Designing a minibinder against a bacterial four helix bundle protein

A single phenylalanine supplies the only aromatic ring in a largely helical site on the target, a bacterial four helix bundle protein. All structures and binding outcomes described here come from computation, not measurement.

Target sequence: MKHAFDYEKLDCYRLAVSVNRWFSRAGFPRGRSHLRDQGLRASDSVVCNIAEGCSKKGTVVGKSNLLTALGSAGECCAVLDCVSLSGSVEQQEKLRRIGAMLFKMSN

Starting minibinder, 93 residues: DEEDEAVVDAVFKAARIAMRLALAAGAAGVEVSGTVTLKSGKTFTIEFPKTFDPDYTEVAGIIEVTFTIPAPDYTLDFTVKLILPKKKKKKSS

Predicted complex (target, then binder):
């Protein structure tokens, strides 16, 4: 299975999965569960759209998936702006790296 | 690449503005759509997957706010659509 992945796509996907796992374990402040849910859903979207976009690379649909993942990465970053969590700056840095890779892949 | 960084910055800026608006309004959901125009003249469409409260059942209203944000490396034109929930009934008095 993984023989089919480009190295760059694999790196982007692994970073997205690591951010997703961080969101699933993150301890959001009390009363902020809606932000946690939004961040986790957005991070799910990053992972799923990278996988789909990479499998359809070179097509209009694949480009659309990668651009959706880019927007979702931005959304994850915005959720973390709204709370003060340990490790969130590292995740935001990963999200920016993911964004740059996604933009390159979509063009 | 400078163009790559500009687009990522624009997308993340739109996301941050949209999130702040959604929180201030108590929105049940938010949708973002827009265009980044680079110095080169290239344009890129942005859309965000939306809905933060899958449990809301009724929409009281929709607010749309449109922005044009000039930046050194791009112009960002986008619309934030805020989906406002009906006030939920009080759980206990």
């Amino acid at each position: 299975m993984k023989h089919a992945f480009d190295y760059e796509k694999l790196d982007c996907y692994r970073l997205a999965v690591s951010v997703n796992r961080w969101f699933s374990r993150a301890g959001f402040p009390r009363g902020r569960s809606h932000l946690r849910d939004q961040g986790l859903r957005a991070s799910d979207s990053v992972v799923c759209n990278i996988a789909e976009g990479c499998s359809k690379k070179g097509t209009v649909v694949g480009k659309s998936n990668l651009l959706t993942a880019l927007g979702s990465a931005g959304e994850c970053c915005a959720v973390l702006d709204c709370v003060s969590l340990s490790g969130s700056v590292e995740q935001q840095e990963k999200l920016r790296r993911i964004g740059a890779m996604l933009f390159k892949m979509s063009n | 690449d400078e163009e790559d960084e500009a687009v990522v910055d624009a997308v993340f800026k739109a996301a941050r503005i949209a999130m702040r608006l959604a929180l201030a309004a108590g929105a049940a959901g938010v949708e973002v759509s827009g265009t980044v125009t680079l110095k080169s003249g290239k344009t890129f469409t942005i859309e965000f997957p939306k809905t933060f409260d899958p449990d809301y059942t009724e929409v009281a209203g929709i607010i749309e706010v449109t922005f044009t944000i000039p930046a050194p490396d791009y112009t960002l034109d986008f619309t934030v659509k805020l989906i406002l929930p009906k006030k939920k009934k009080k759980k206990s008095s």

Each round edits the template, meaning the best design so far. Edited residues always belong to the binder.

Round 1. Q: I46, on the binder's second strand, has no lasting contact with the target. What does I46→F do? A: Predicted affinity is about the same, and the template stays. The ring finds no steady partner either, which probably explains the indifference.

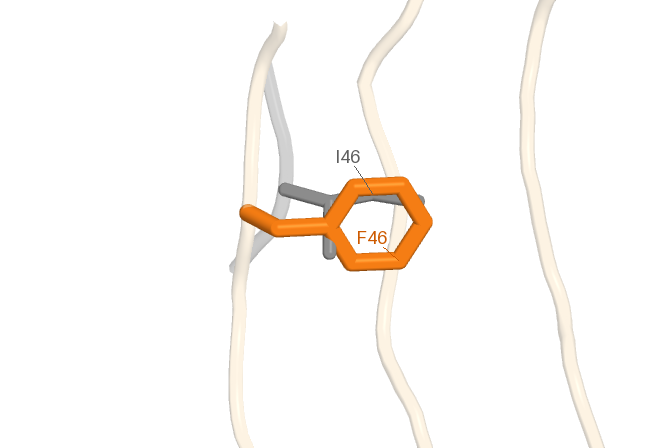
I46→F, with the old side chain gray and the new one orange; target residues, blue in close-ups, are too distant to appear here. In every panel, a dashed line is a polar contact in that particular model; only those that persist from model to model count as bonds in the text.

Round 2. Q: V8, in the binder's first helix, rests against target G99 and A100. How does V8→W fare? A: The edit is predicted to be damaging and is dropped. The variant cannot be placed reliably on the target; tryptophan may be too bulky where the helices approach closely.

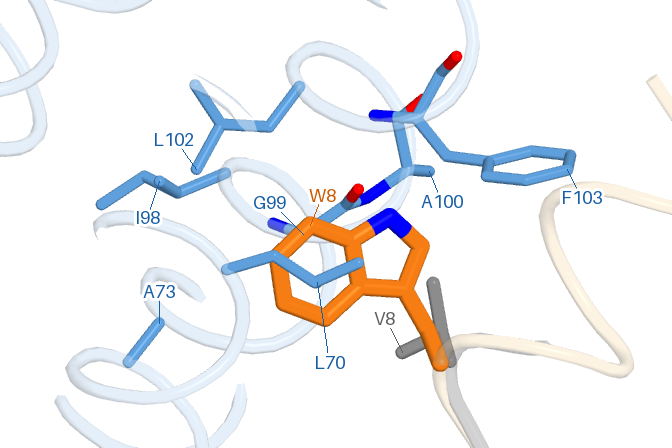
V8→W, overlaid on the earlier design's pose, near target G99, A100 and F103.

Round 3. Q: Next door, V7 touches the target's phenylalanine, F103. What follows from V7→R? A: Predicted affinity falls, so valine stays. No dependable binding arrangement emerges, but a long, charged side chain is plausibly a poor substitute for a compact nonpolar one beside this ring.

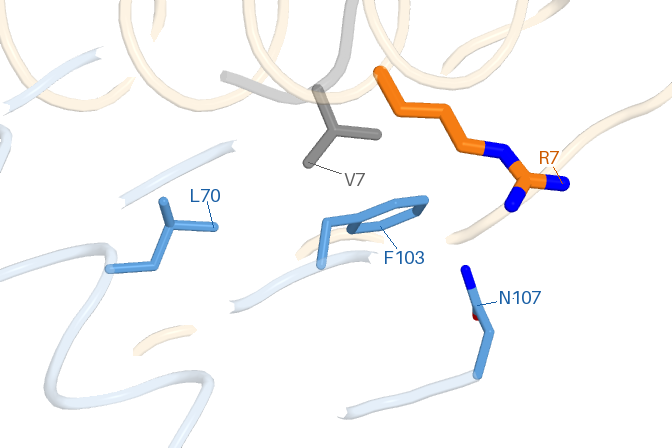
V7→R with target L70, F103 and N107.

Round 4. Q: F12, in the first helix, sits among target L70, A73, G74, C77, L95 and R96. What happens with F12→M? A: Predicted affinity drops, and the template is unchanged. Methionine keeps only A73 and G74, although binder D9 gains a salt bridge to target R96. A flexible chain seems to fill this hollow less well than the ring.

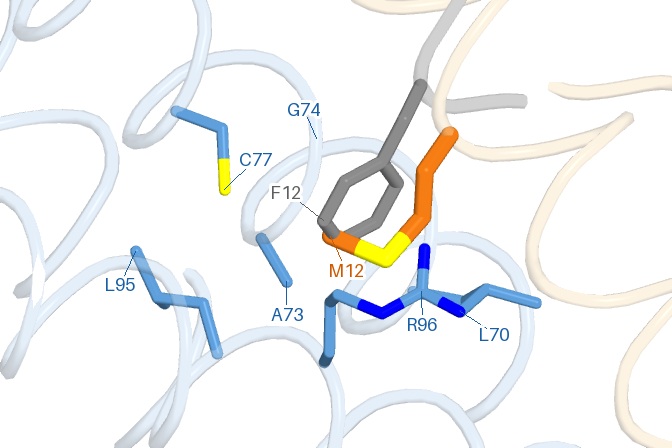
F12→M amid target A73, G74, C77, L95 and R96.

Round 5. Q: V11, on the same helix, leans on target L70. What is the effect of V11→A? A: It is predicted to be damaging and is set aside. Alanine still reaches L70, so no partner is lost, but it probably buries less of the leucine's nonpolar surface.

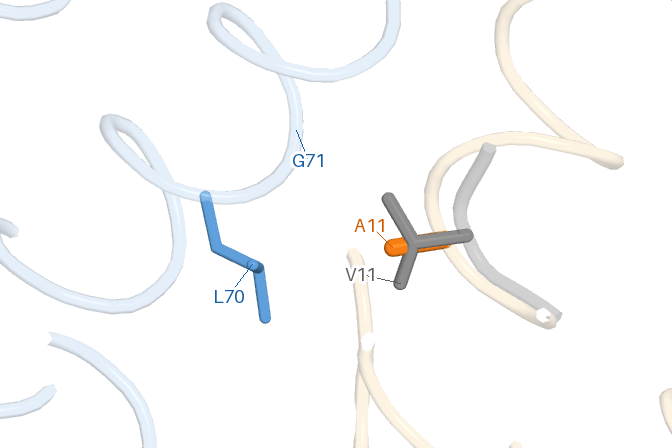
V11→A beside target L70 and G71.

Round 6. Q: Farther along the helix, M19 meets target Q38 and A78. What comes of M19→F? A: Predicted affinity rises, and this variant becomes the template. Phenylalanine keeps both partners and adds target L35 and V79. The broad, rigid ring likely covers this mostly hydrophobic patch more fully.

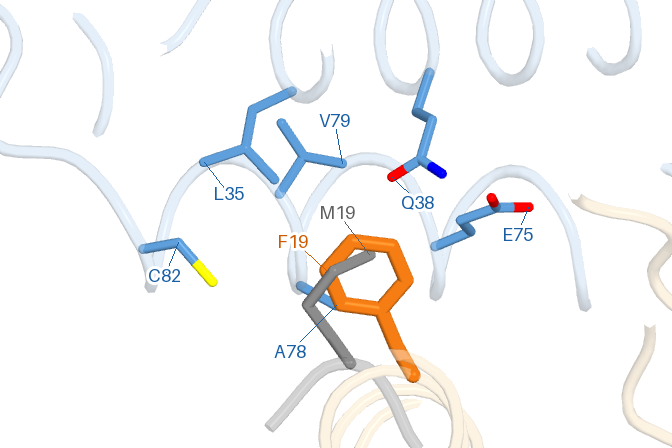
M19→F with target L35, Q38, A78 and V79.

Round 7. Q: D4, near the start of that helix, lies against target F103. How does D4→A compare? A: The edit is predicted to be advantageous and is carried forward. Alanine touches target A100 as well as F103, and binder E3 now meets F103 too. Removing a charge from a nonpolar contact may help, as may alanine's preference for helices.

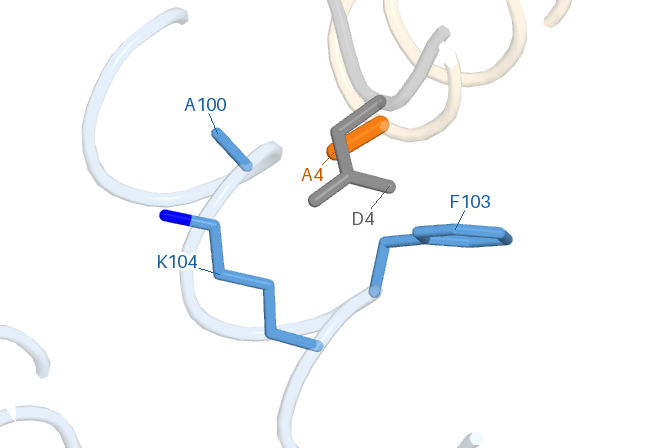
D4→A near target A100, F103 and K104.

Round 8. Q: In this template, F12 contacts target A73, G74, C77, L95 and R96. What does F12→Y bring? A: Predicted affinity falls, and phenylalanine stays. Tyrosine keeps those partners, adds target L70 and hydrogen bonds to the backbone of L95 and G99, while binder V8 loses target A100. Accommodating the hydroxyl may cost more than its bonds repay.

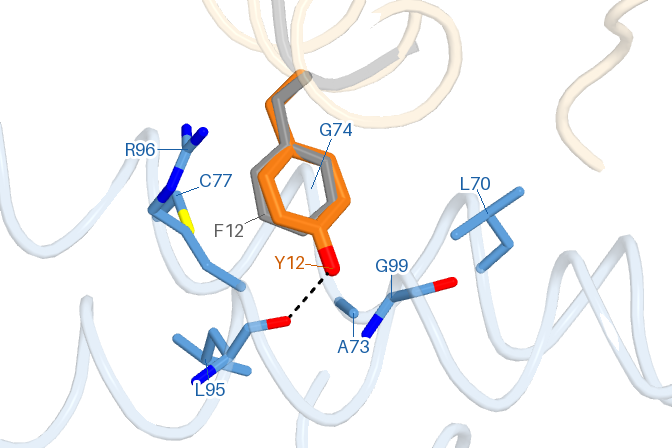
F12→Y with target L70, L95, R96 and G99.

Round 9. Q: With F12 in that same hollow, what about F12→W? A: Predicted affinity falls sharply, and the edit is discarded. Tryptophan retains the ring's partners and adds target L70, but binder V8 loses target A100 and binder F19 loses target Q38. The larger ring may lever the helix away on both sides.

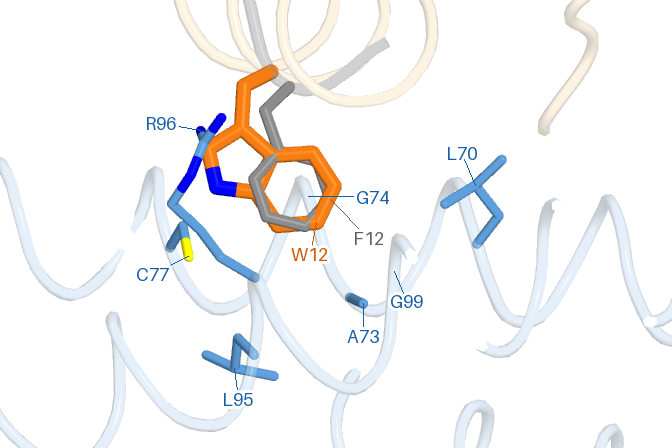
F12→W amid target L70, G74, C77 and L95.

Round 10. Q: R16, in the first helix, touches target A78 and forms a salt bridge with target D81. How does R16→I turn out? A: It is predicted to be damaging, so arginine remains. Isoleucine reaches only A78, suggesting that the lost charge pairing matters.

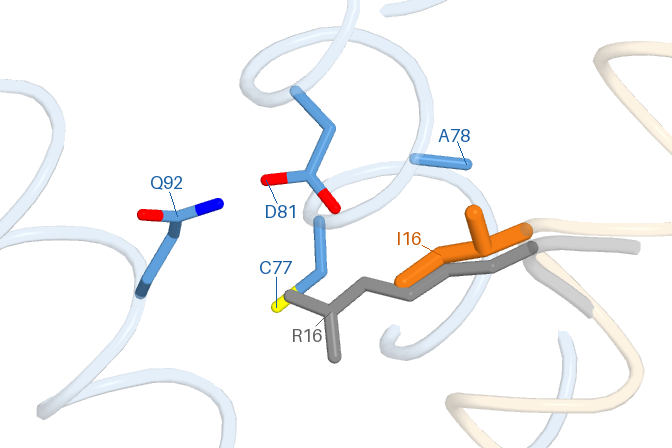
R16→I beside target A78, D81 and Q92.

Round 11. Q: K50, on the second strand, lies against target E75. What does K50→M do? A: Predicted affinity rises greatly, giving a new template. Methionine still touches E75, while hydrogen bonds appear from binder R16 to target Q92 and from the backbone of binder T51 to target Q38. Lysine shows no salt bridge here despite the neighboring acid, and an uncharged chain may let the binder settle more snugly.

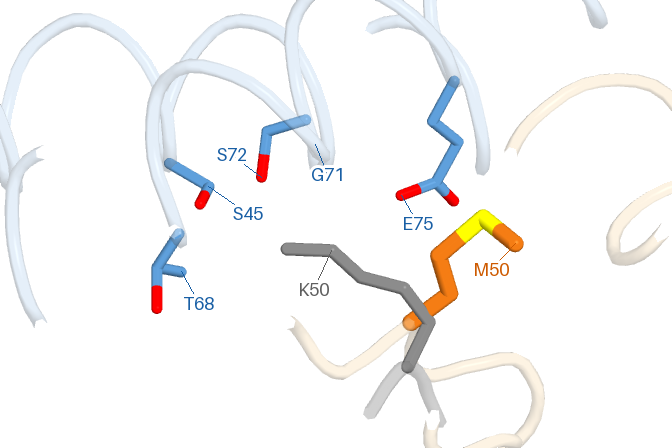
K50→M with target T68, G71, S72 and E75.

Round 12. Q: E47, on the same strand, only grazes target L67 and T68. What results from E47→K? A: The charge reversal is predicted to be tolerated, without displacing the template. Lysine merely brushes L67, so the position is probably too peripheral for its charge to count.

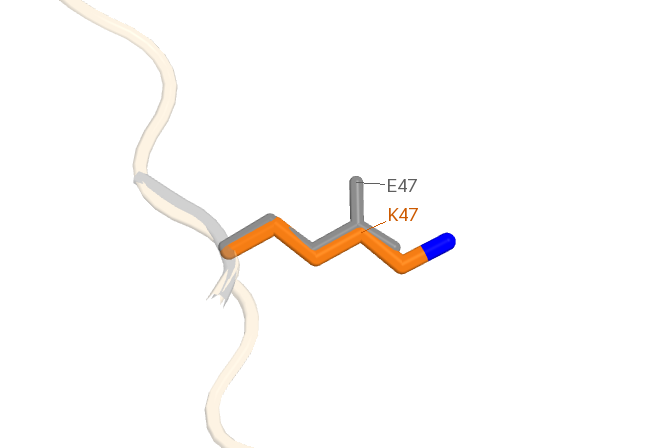
E47→K, with no target residue near enough to draw.

Round 13. Q: Nearby, T45 makes glancing contact with target L67. What happens with T45→Y? A: Predicted affinity hardly moves, and threonine stays. Tyrosine also just skims L67, and binder P49 loses target T68. The added bulk apparently finds little to cover.

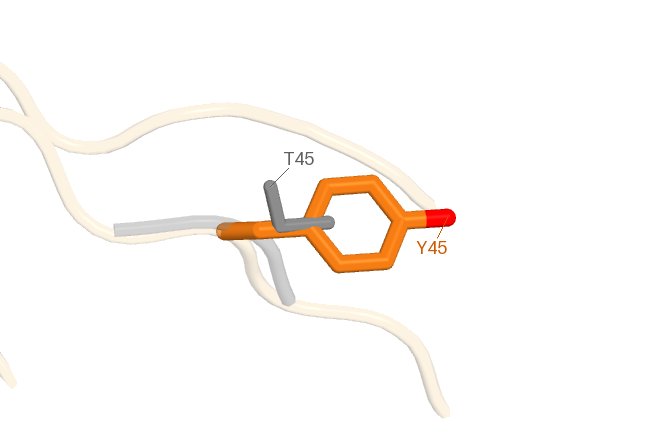
T45→Y, with no target residue in drawing range.

Round 14. Q: Back on the helix, F12 still meets target A73, G74, C77, L95 and R96. How does F12→Q fare? A: Predicted affinity declines, and the template stands. Glutamine makes only faint contact with G74, C77, L95 and R96, and binder R16 loses its hydrogen bond to target Q92. A smaller, polar side chain likely leaves the hollow underfilled.

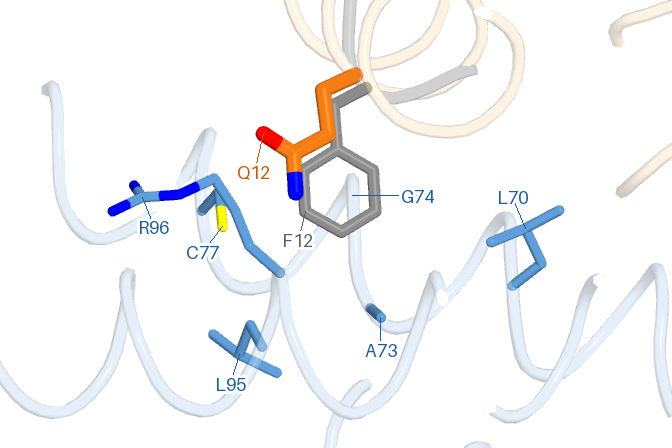
F12→Q amid target G74, C77, L95 and R96.

Round 15. Q: F52, in a binder loop, rests on target Q38. What follows from F52→L? A: The edit is predicted to be tolerated but is not adopted. Leucine makes a backbone hydrogen bond to target R41, which binder P54 now touches too, while binder F19 loses target E75. These gains and losses may cancel.

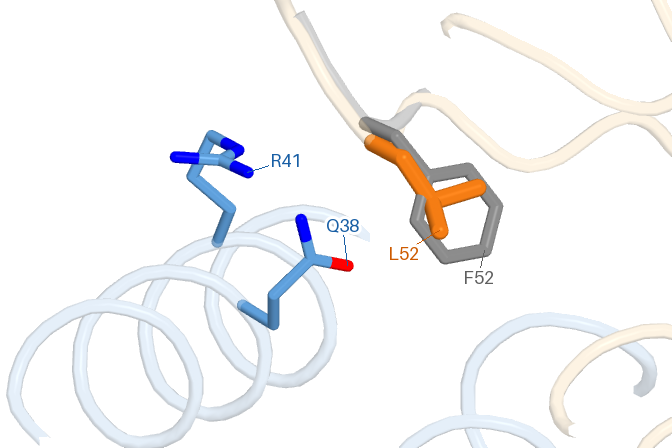
F52→L beside target Q38 and R41.

Round 16. Q: L23, in the first helix, touches target L35 in the starting design but has no steady partner in this template. What does L23→A do? A: Predicted affinity holds about level, and leucine stays. Alanine has no steady partner either, and binder F19 loses L35. This edge of the interface seems to contribute little.

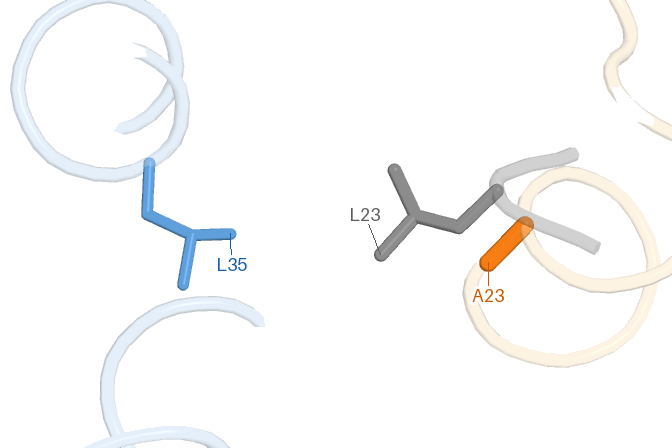
L23→A near target L35.

Round 17. Q: At the helix's other end, E3 lies against target F103. How does E3→Q compare? A: Little changes in predicted affinity, so the template is kept. Glutamine preserves the contact, which suggests that it does not depend on the negative charge.

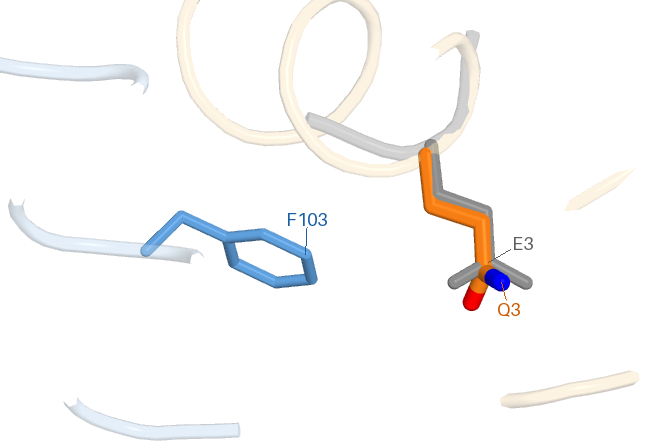
E3→Q beside target F103.

Round 18. Q: R16 now touches target A78, pairs with D81 and hydrogen bonds to Q92. What comes of R16→K? A: The swap is predicted to be tolerated, though the template keeps arginine. Lysine contacts target C77 and A78 and retains the D81 salt bridge, without the Q92 bond. Set beside the isoleucine result, this points to positive charge as the main requirement.

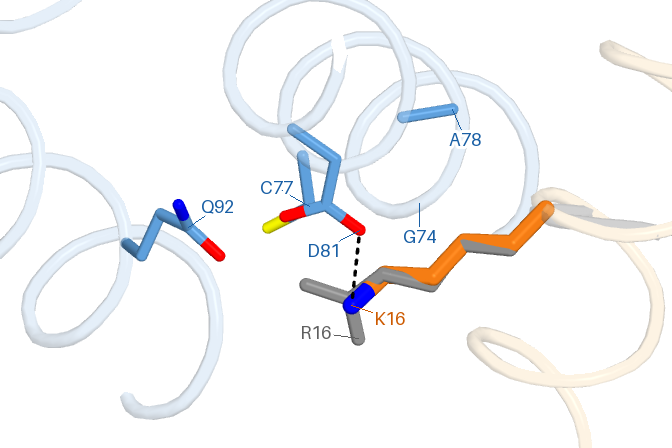
R16→K with target C77, A78, D81 and Q92.

The best design is the template from round 11. It carries D4→A/M19→F/K50→M, has a confidently modelled interface, and stands far above the start in predicted affinity.

Final sequence: DEEAEAVVDAVFKAARIAFRLALAAGAAGVEVSGTVTLKSGKTFTIEFPMTFDPDYTEVAGIIEVTFTIPAPDYTLDFTVKLILPKKKKKKSS

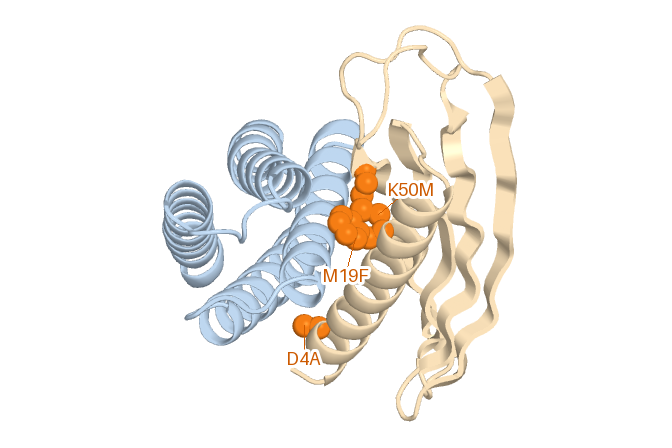
The whole final complex, with the target pale blue, the binder pale orange and side chains that differ from the start as orange spheres.

The predictions favor a binder helix with closely fitted nonpolar side chains. Position 12 prefers phenylalanine in the hollow around target G74, C77 and L95, over methionine, glutamine, tyrosine and especially tryptophan. Another phenylalanine at 19 covers target A78 and V79. Alanine at 4 and valines at 7, 8 and 11 suit the surface formed by target L70, G99, A100 and F103. Position 16 calls for arginine or lysine opposite target D81, while on the strand, methionine at 50 is strongly favored over lysine against target E75.

The same predictions argue against great bulk at binder position 8, arginine at 7, aspartate at 4 and trimming 11 to alanine. The edits tried at 3, 23, 45, 46, 47 and 52 make little difference. Added contacts alone do not ensure higher predicted affinity, particularly when neighboring residues lose theirs.